The target is the metal-binding protein SmbP from Bacteroidota, possibly a single domain of it.

Target sequence: MEKIIESHKNAAKHLEEAAKHHHEAAKHHEAASHDKAHQSTIKACGHTAVAKDSQKEILKQHVAKK

Starting antibody Fv, numbered sequentially along each chain: VH: EVKLVESGGGLVQPGGSLKLSCAASGITFSNSDFSWVRQTPEKRLEWVAYILSNGGVTYYPDTVKGRFTISRDNAKNSLYLQMSSLRSEDTAMYYCAREGSGSYGSNYFDVWGAGTTVTVSS VL: DIQMTQSPSSLSASLGGKVTITCKASQDVKKYLAWYQHKPGKGPRLLIQYASRLGPDIPSRFTGSGSGRDYSFSISNLEPEDIAIYYCLQDSDDYTFGGGTQLEIK

This is the structural model for those sequences.
């Protein structure tokens, strides 16, 4: 599989997971479940960081082709 | 042809420690999140640890938090579970599991190993 | 914590028949629900993900449905290799498995 295609699929996967965890974090904050809200926030931010790494790889590939 | 192979199970005394390993092949290991899941003698499945693909986030259920540590070595395509302060209720078949590419942010286990047995008994 | 109540705990059915297993969640799991088949000596096998989507290489005689708190899983045209324990899994918030259903063929 070409590296650009794999990087886009990985970014999409982790962005969708980040969104799910942000929704759960918001729900836990509304319920005043602070420990669970913290966990969901860390999960969401962790997935976002992985997605950003994939986006950096995509940008590298586009620049290298120029 | 993804393959996950667990090892390191055995018999330990209560309060003891054990480190499980999982060797992965047929995948780009560093692109996948992983979990450990156990099956108790009563045939219940319980998730016990999760690790993000870059190792930056780990999390655990309350039942094992503070006693179990999941880790990974992406250079060796290997996943680990360090277990300490073991109790009889930790007796189970332990599986490593890869998290699949889910739809809509789903987070399910699409590839499993055959498991390794841990027995905690006096 | 989300509780999953799986019913029944065991069942028997005839070859060629159909069975249905249910899982009820203690709260809305937003279709974040999967179904697994587990046979001795092997790891569990993914059958259904996201309530109703077949896993890779899974025959269409396995079906899943449901939303909210209430989910169903069915096997039609039962075959001898379907003897196994079946589990649901919610992944809306952490992971919780149902208690399992032992299927026997008579």
């Amino acid at each position: 599989m070409e590296k650009i295609i794999e990087s886009h699929k990985n970014a999409a996967k982790h962005l969708e997971e980040a969104a799910k965890h942000h929704h759960e974090a918001a729900k836990h904050h509304e319920a005043a479940s602070h420990d669970k809200a913290h966990q969901s926030t860390i999960k969401a931010c962790g997935h976002t960081a992985v997605a950003k790494d994939s986006q950096k790889e995509i940008l590298k590939q586009h620049v290298a082709k120029k | 042809e993804v393959k996950l192979v667990e090892s390191g199970g055995g018999l330990v005394q209560p309060g003891g420690s054990l480190k499980l390993s999982c060797a992965a092949s047929g995948i780009t290991f560093s692109n996948s999140d992983f979990s450990w899941v156990r099956q108790t003698p009563e045939k219940r499945l319980e998730w016990v640890a999760y690790i993000l693909s870059n190792g930056g986030v780990t999390y655990y259920p309350d039942t094992v938090k503070g006693r179990f540590t999941i880790s990974r070595d992406n250079a060796k395509n290997s996943l680990y579970l360090q277990m300490s302060s073991l109790r009889s209720e930790d007796t189970a078949m332990y599986y490593c599991a890869r998290e699949g590419s889910g739809s809509y942010g789903s987070n399910y286990f699409d590839v499993w190993g055959a498991g390794t047995t841990v027995t905690v008994s006096s | 914590d989300i509780q999953m109540t799986q019913s029944p705990s065991s069942l028997s059915a005839s070859l060629g028949g159909k069975v249905t297993i249910t899982c009820k969640a203690s709260q809305d799991v937003k279709k974040y629900l999967a179904w697994y088949q587990h046979k001795p000596g092997k790891g569990p096998r993914l059958l259904i993900q996201y309530a109703s989507r077949l896993g890779p290489d899974i025959p269409s005689r396995f079906t899943g449905s449901g939303s909210g708190r209430d989910y169903s899983f069915s096997i039609s045209n039962l075959e001898p290799e379907d003897i196994a324990i079946y589990y649901c899994l919610q992944d809306s918030d952490d992971y919780t498995f149902g208690g399992g259903t032992q299927l026997e063929i008579k």

Every structure and binding effect described here comes from prediction rather than measurement.

The heavy-chain Y59D variant is predicted to gain affinity over the starting design. The tyrosine, in CDR-H2, only packs against target K43, whereas the aspartate forms a salt bridge with that lysine and rests against both it and target Q39. The charge pairing probably explains the gain, which comes despite a lost hydrogen bond between heavy-chain N31 and target E6. This candidate becomes the incumbent.

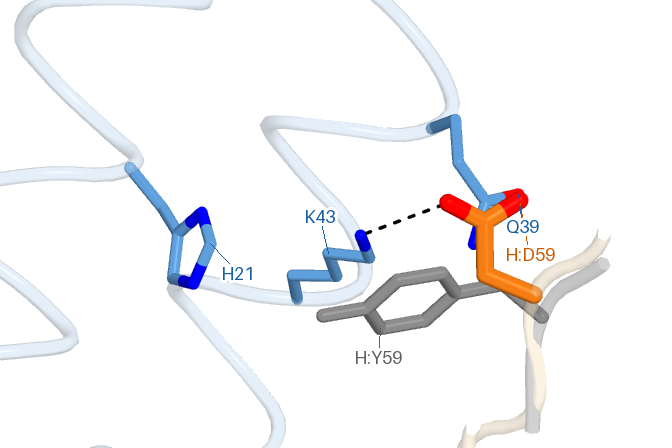
Heavy-chain Y59D, with the old side chain in gray, the new one in orange and target H21, Q39 and K43 in blue. Here and below, any dashes link polar atoms that lie close in one sampled model; the text follows the consensus of the predictions, so the two can differ.

With heavy-chain E99D and light-chain K30L, predicted binding holds steady, and the incumbent stays. Shortening the CDR-H3 acid relieves its like-charge approach to target E17, and heavy-chain S101 settles against target K13. In CDR-L1, the leucine gives up the lysine's salt bridge to target E24. The effects may cancel, or each may be small.

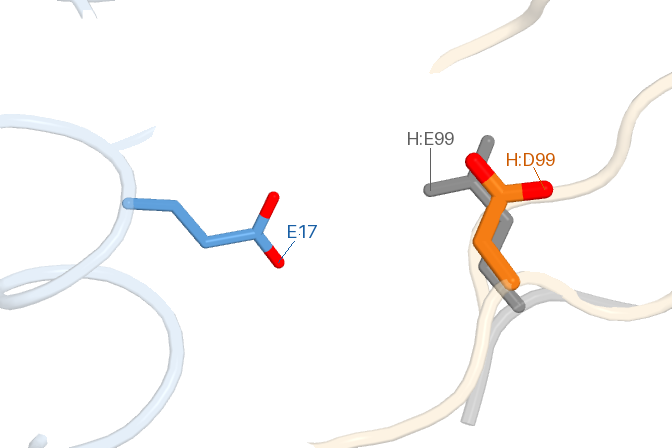
Heavy-chain E99D beside target E17.

The complex bearing light-chain G55A and S92T is predicted to be tighter, and both replacements carry forward. Position 55, in CDR-L2, has no stable contact with the target in either form. In CDR-L3, the serine only grazes target K20 and E24, while the threonine makes a backbone hydrogen bond to K20. Neighboring light-chain D93 gains hydrogen bonds to target H21 and S40 and packs against E24, although light-chain D94 loses its salt bridge to target K43. The branched threonine may help seat the loop, but neither replacement is tried alone.

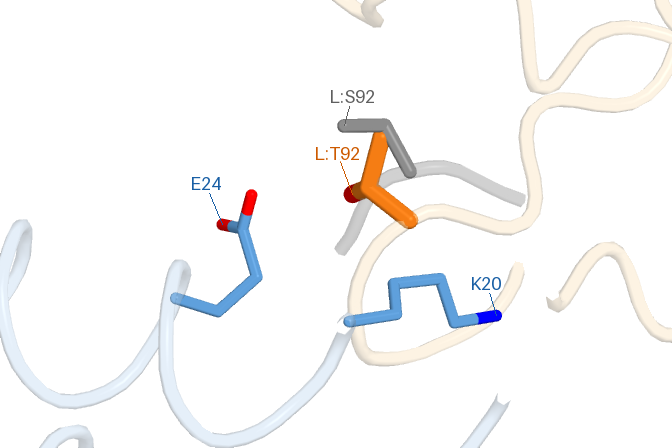
Light-chain S92T with target K20 and E24.

The variant with heavy-chain N31L and D59Y suffers a large loss of predicted affinity. The CDR-H1 asparagine merely brushes target E6 and N10, whereas the leucine lies against target K13 and H14. The restored tyrosine abandons the salt bridge to target K43 and hydrogen-bonds to target H38. The antibody sits in a different pose, so these new contacts probably reflect a poorer overall fit.

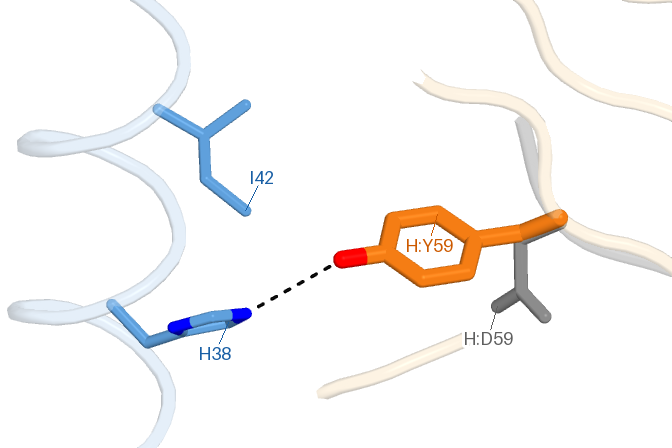
Heavy-chain D59Y with target H38 and I42, the old binder laid onto the new pose.

Under heavy-chain Y50L and G100L, predicted binding deteriorates sharply. In the incumbent, the CDR-H2 tyrosine hydrogen-bonds to target H47 and the CDR-H3 glycine skims target K13. The candidate cannot be placed reliably on the target. Leucine lacks the tyrosine's hydroxyl and may crowd a loop shaped around glycine, so either replacement could be responsible.

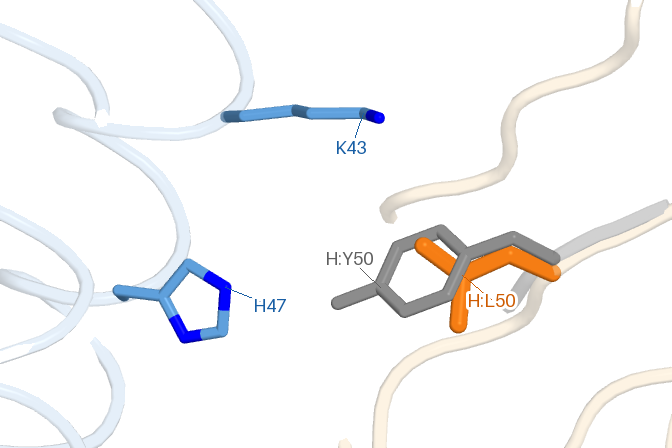
Heavy-chain Y50L with target K43 and H47, the variant laid onto the incumbent's pose.

The complex bearing heavy-chain N107S is predicted to be tighter than the incumbent's. The CDR-H3 asparagine packs against target E17 and hydrogen-bonds to it, while the serine bonds to target K20 instead. Heavy-chain E99 also picks up a salt bridge to target K13. The smaller polar side chain seems to let the loop meet both lysines more comfortably, and it carries forward.

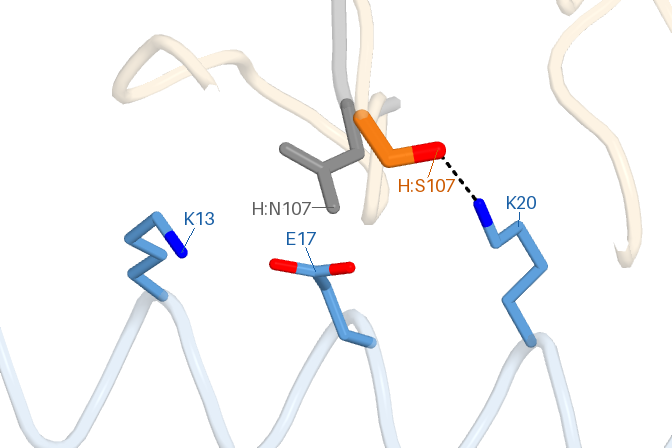
Heavy-chain N107S among target K13, E17 and K20.

The light-chain Q27W and D93K variant loses much of its predicted affinity. The CDR-L1 glutamine normally hydrogen-bonds to target K27. The aspartate bonds to target H21, H28 and S40, and through the backbone to target K43, despite lying close to the like charge of target E24. No trustworthy pose emerges for the candidate. A long cation may fit that polar site badly, and the bulky tryptophan may contribute too.

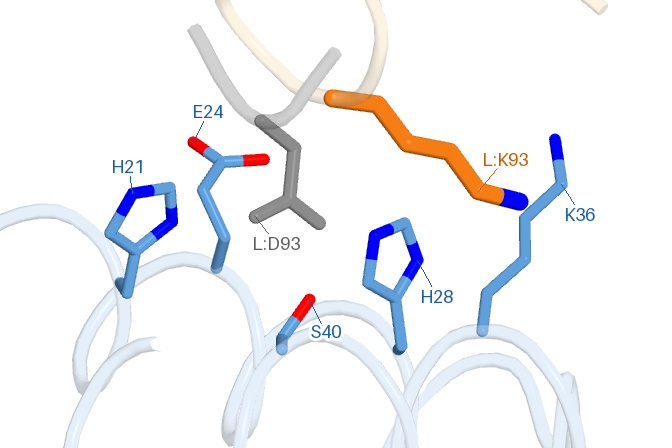
Light-chain D93K with target H21, E24, H28, K36 and S40, the variant laid onto the incumbent's pose.

With light-chain K30N and D94Y, modelled binding weakens. The asparagine drops the salt bridge to target E24, and the tyrosine, much like the aspartate before it, only skims the target around K43. Hydrogen bonds from light-chain Q27 to target K27 and light-chain T92 to target K20 disappear, as does the packing of heavy-chain Y50 on target K43. Since the earlier candidate without light-chain K30 holds level, the lost salt bridge may not be the whole explanation.

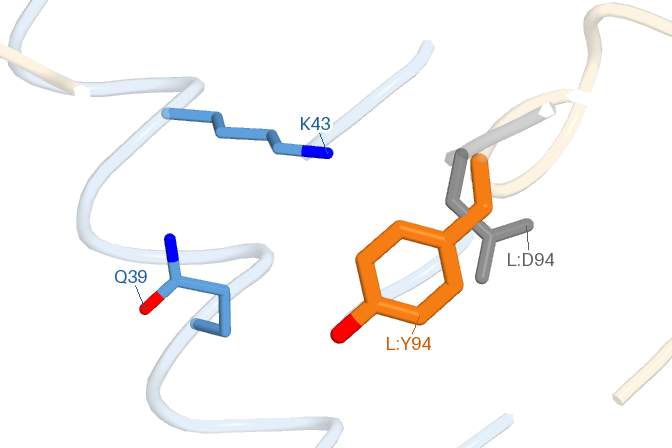
Light-chain D94Y near target Q39 and K43.

The complex bearing heavy-chain D59Q and light-chain D93T is predicted to be about as tight as the incumbent's, which keeps its place. The glutamine preserves the packing on target Q39 and K43, with a hydrogen bond replacing the salt bridge. The threonine gives up target H21 and S40 but retains H28 and turns the like-charge encounter with target E24 into hydrogen bonding. Light-chain D91 gains a salt bridge to target K20, while light-chain T92 loses its bond to K20 and heavy-chain E99 its bridge to target K13. Neutral polar residues appear workable here, at least as a pair.

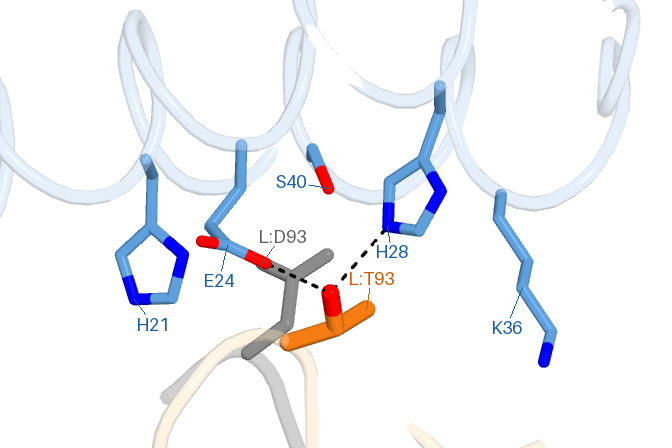
Light-chain D93T with target H21, E24, H28, K36 and S40.

The light-chain T92V variant keeps its predicted affinity without displacing the incumbent. Valine trades the backbone hydrogen bond to target K20 for packing on target E24. Light-chain D93 loses its bonds to target H21 and S40, while light-chain D94 recovers its salt bridge to target K43. The threonine hydroxyl thus seems dispensable, and CDR-L3 may have alternative arrangements of similar worth.

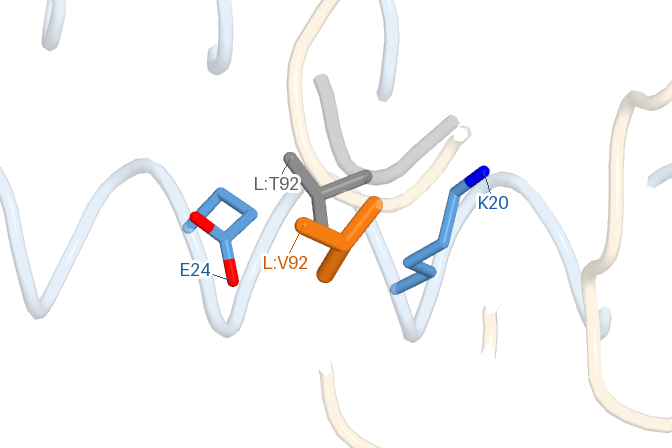
Light-chain T92V with target K20 and E24.

With heavy-chain S107R and light-chain D28E, computed binding falls below the incumbent's. The arginine forms a salt bridge with target E17, but replaces the serine's hydrogen bond to target K20 with a positive charge close to both K20 and K43. Light-chain D91 gains a bridge to K20, while heavy-chain E99 loses target K13 and heavy-chain Y50 no longer packs on K43. Either acid at light-chain 28 scarcely reaches target K27, which makes the arginine's bulk and charge the likelier cause.

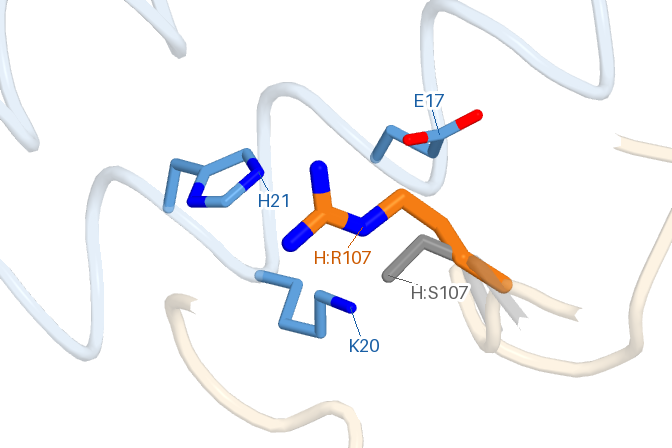
Heavy-chain S107R with target E17, K20 and H21.

The complex bearing light-chain K30I and Y32N is predicted to be far looser. The isoleucine forfeits the salt bridge to target E24, and the asparagine hardly reaches target K20, against which the tyrosine packs. Light-chain D94 regains target K43, but heavy-chain E99 loses target K13 and light-chain Q27 loses target K27. An aromatic ring suits the long aliphatic stem of a lysine, so its removal is a plausible cause, though not an isolated one.

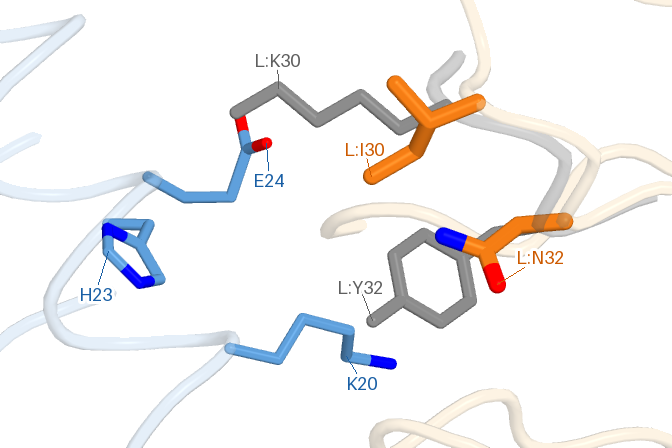
Light-chain K30I and Y32N with target K20, H23 and E24.

The heavy-chain D59E variant matches the incumbent in predicted affinity and is not adopted. Glutamate keeps the packing on target Q39 and K43 as well as the salt bridge. The flexible lysine can presumably meet an acid of either length.

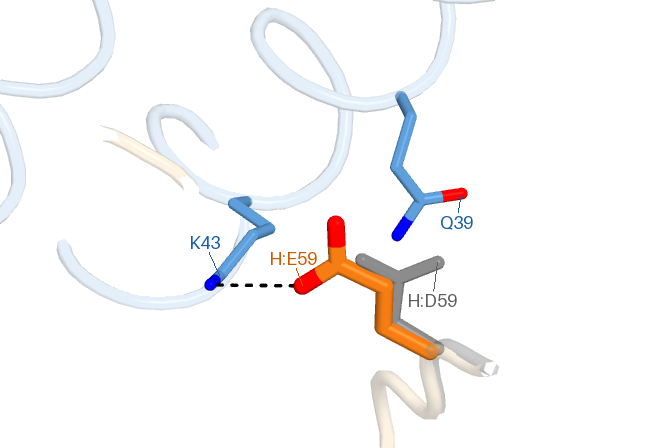
Heavy-chain D59E with target Q39 and K43.

Under heavy-chain G105N, predicted binding deteriorates. The CDR-H3 glycine makes a backbone hydrogen bond to target K20, whereas the asparagine only brushes target E16. Heavy-chain D33 no longer lies close to the like charge of target E17, but this does not rescue the candidate. The loop may need glycine's small size or backbone freedom to reach K20.

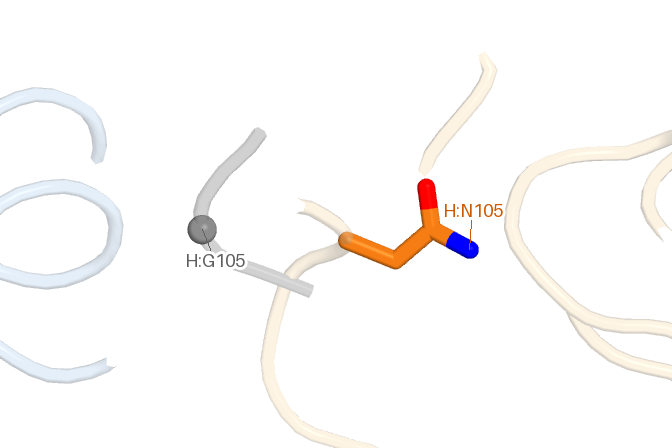
Heavy-chain G105N, with the old binder laid onto the new pose.

The complex bearing light-chain D91L is predicted to be looser than the incumbent's. This CDR-L3 position keeps its backbone hydrogen bond to target K20, but CDR-H3 rearranges. Heavy-chain G105 lets go of K20, heavy-chain S107 bonds to target E17, and heavy-chain E99 exchanges its salt bridge to target K13 for a backbone hydrogen bond. The aspartate may help organize the loops around K20, where a negative charge is better suited than a hydrophobic group.

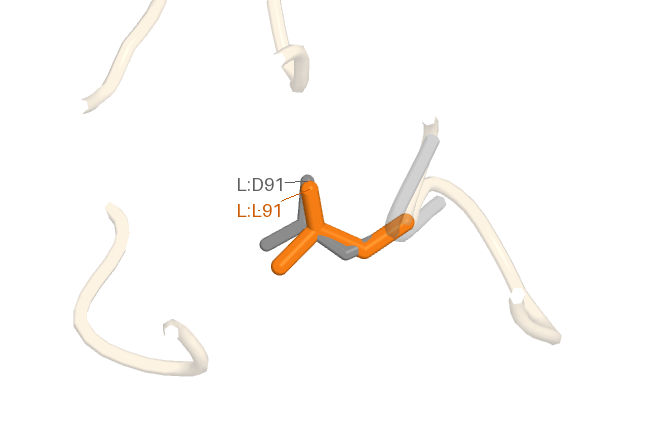
Close-up of heavy-chain D91L's position is on the light chain: light-chain D91L, with no target residue near enough to be drawn.

The heavy-chain S101L variant shows about the same predicted affinity as the incumbent, which stays. The CDR-H3 serine only grazes target K13, and the leucine packs against it. That added contact apparently counts for little.

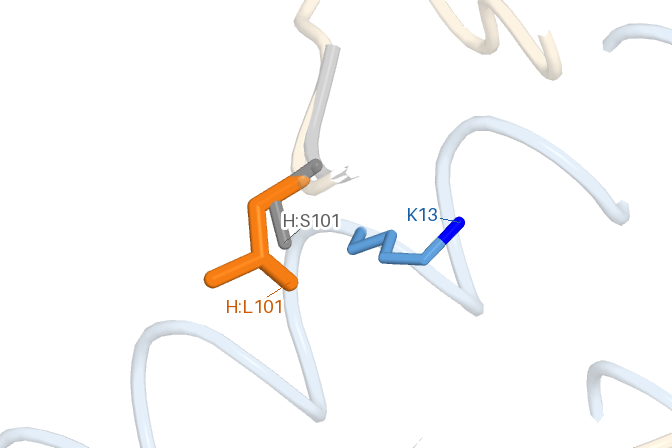
Heavy-chain S101L beside target K13.

The best design combines heavy-chain Y59D and N107S with light-chain G55A and S92T. It is predicted to bind far better than the start, and its interface is modelled with confidence.

Final sequence: VH: EVKLVESGGGLVQPGGSLKLSCAASGITFSNSDFSWVRQTPEKRLEWVAYILSNGGVTDYPDTVKGRFTISRDNAKNSLYLQMSSLRSEDTAMYYCAREGSGSYGSSYFDVWGAGTTVTVSS VL: DIQMTQSPSSLSASLGGKVTITCKASQDVKKYLAWYQHKPGKGPRLLIQYASRLAPDIPSRFTGSGSGRDYSFSISNLEPEDIAIYYCLQDTDDYTFGGGTQLEIK

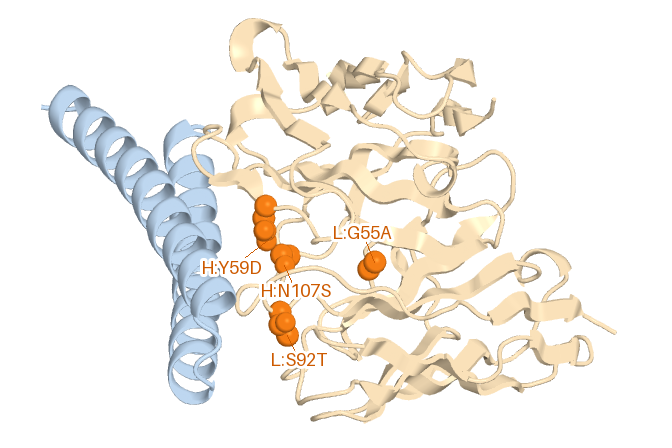
The final complex, with the target in pale blue, the binder in pale orange and the side chains that differ from the start as orange spheres.

The predictions favor a binder that meets the lysines on SmbP's helices with acidic and compact polar groups. At target K43, they favor aspartate or glutamate at heavy-chain 59, with glutamine tolerated in a paired change. Around target K20, they favor serine at heavy-chain 107, glycine at heavy-chain 105, aspartate at light-chain 91 and probably the ring of light-chain Y32, with threonine or valine at light-chain 92. Light-chain 93 appears to need a short hydrogen-bonding side chain facing target H28.

Heavy-chain Y50 at target H47 looks worth keeping, although it is only replaced in a pair. Heavy-chain L52, N54 and V57 cover the patch formed by target I42, G46, H47 and V50, but go untested. The predictions discourage filling heavy-chain G105, making light-chain 91 hydrophobic and, on evidence from paired replacements, putting long cations at heavy-chain 107 or light-chain 93. Extra packing on target K13 from heavy-chain 101 brings no predicted benefit.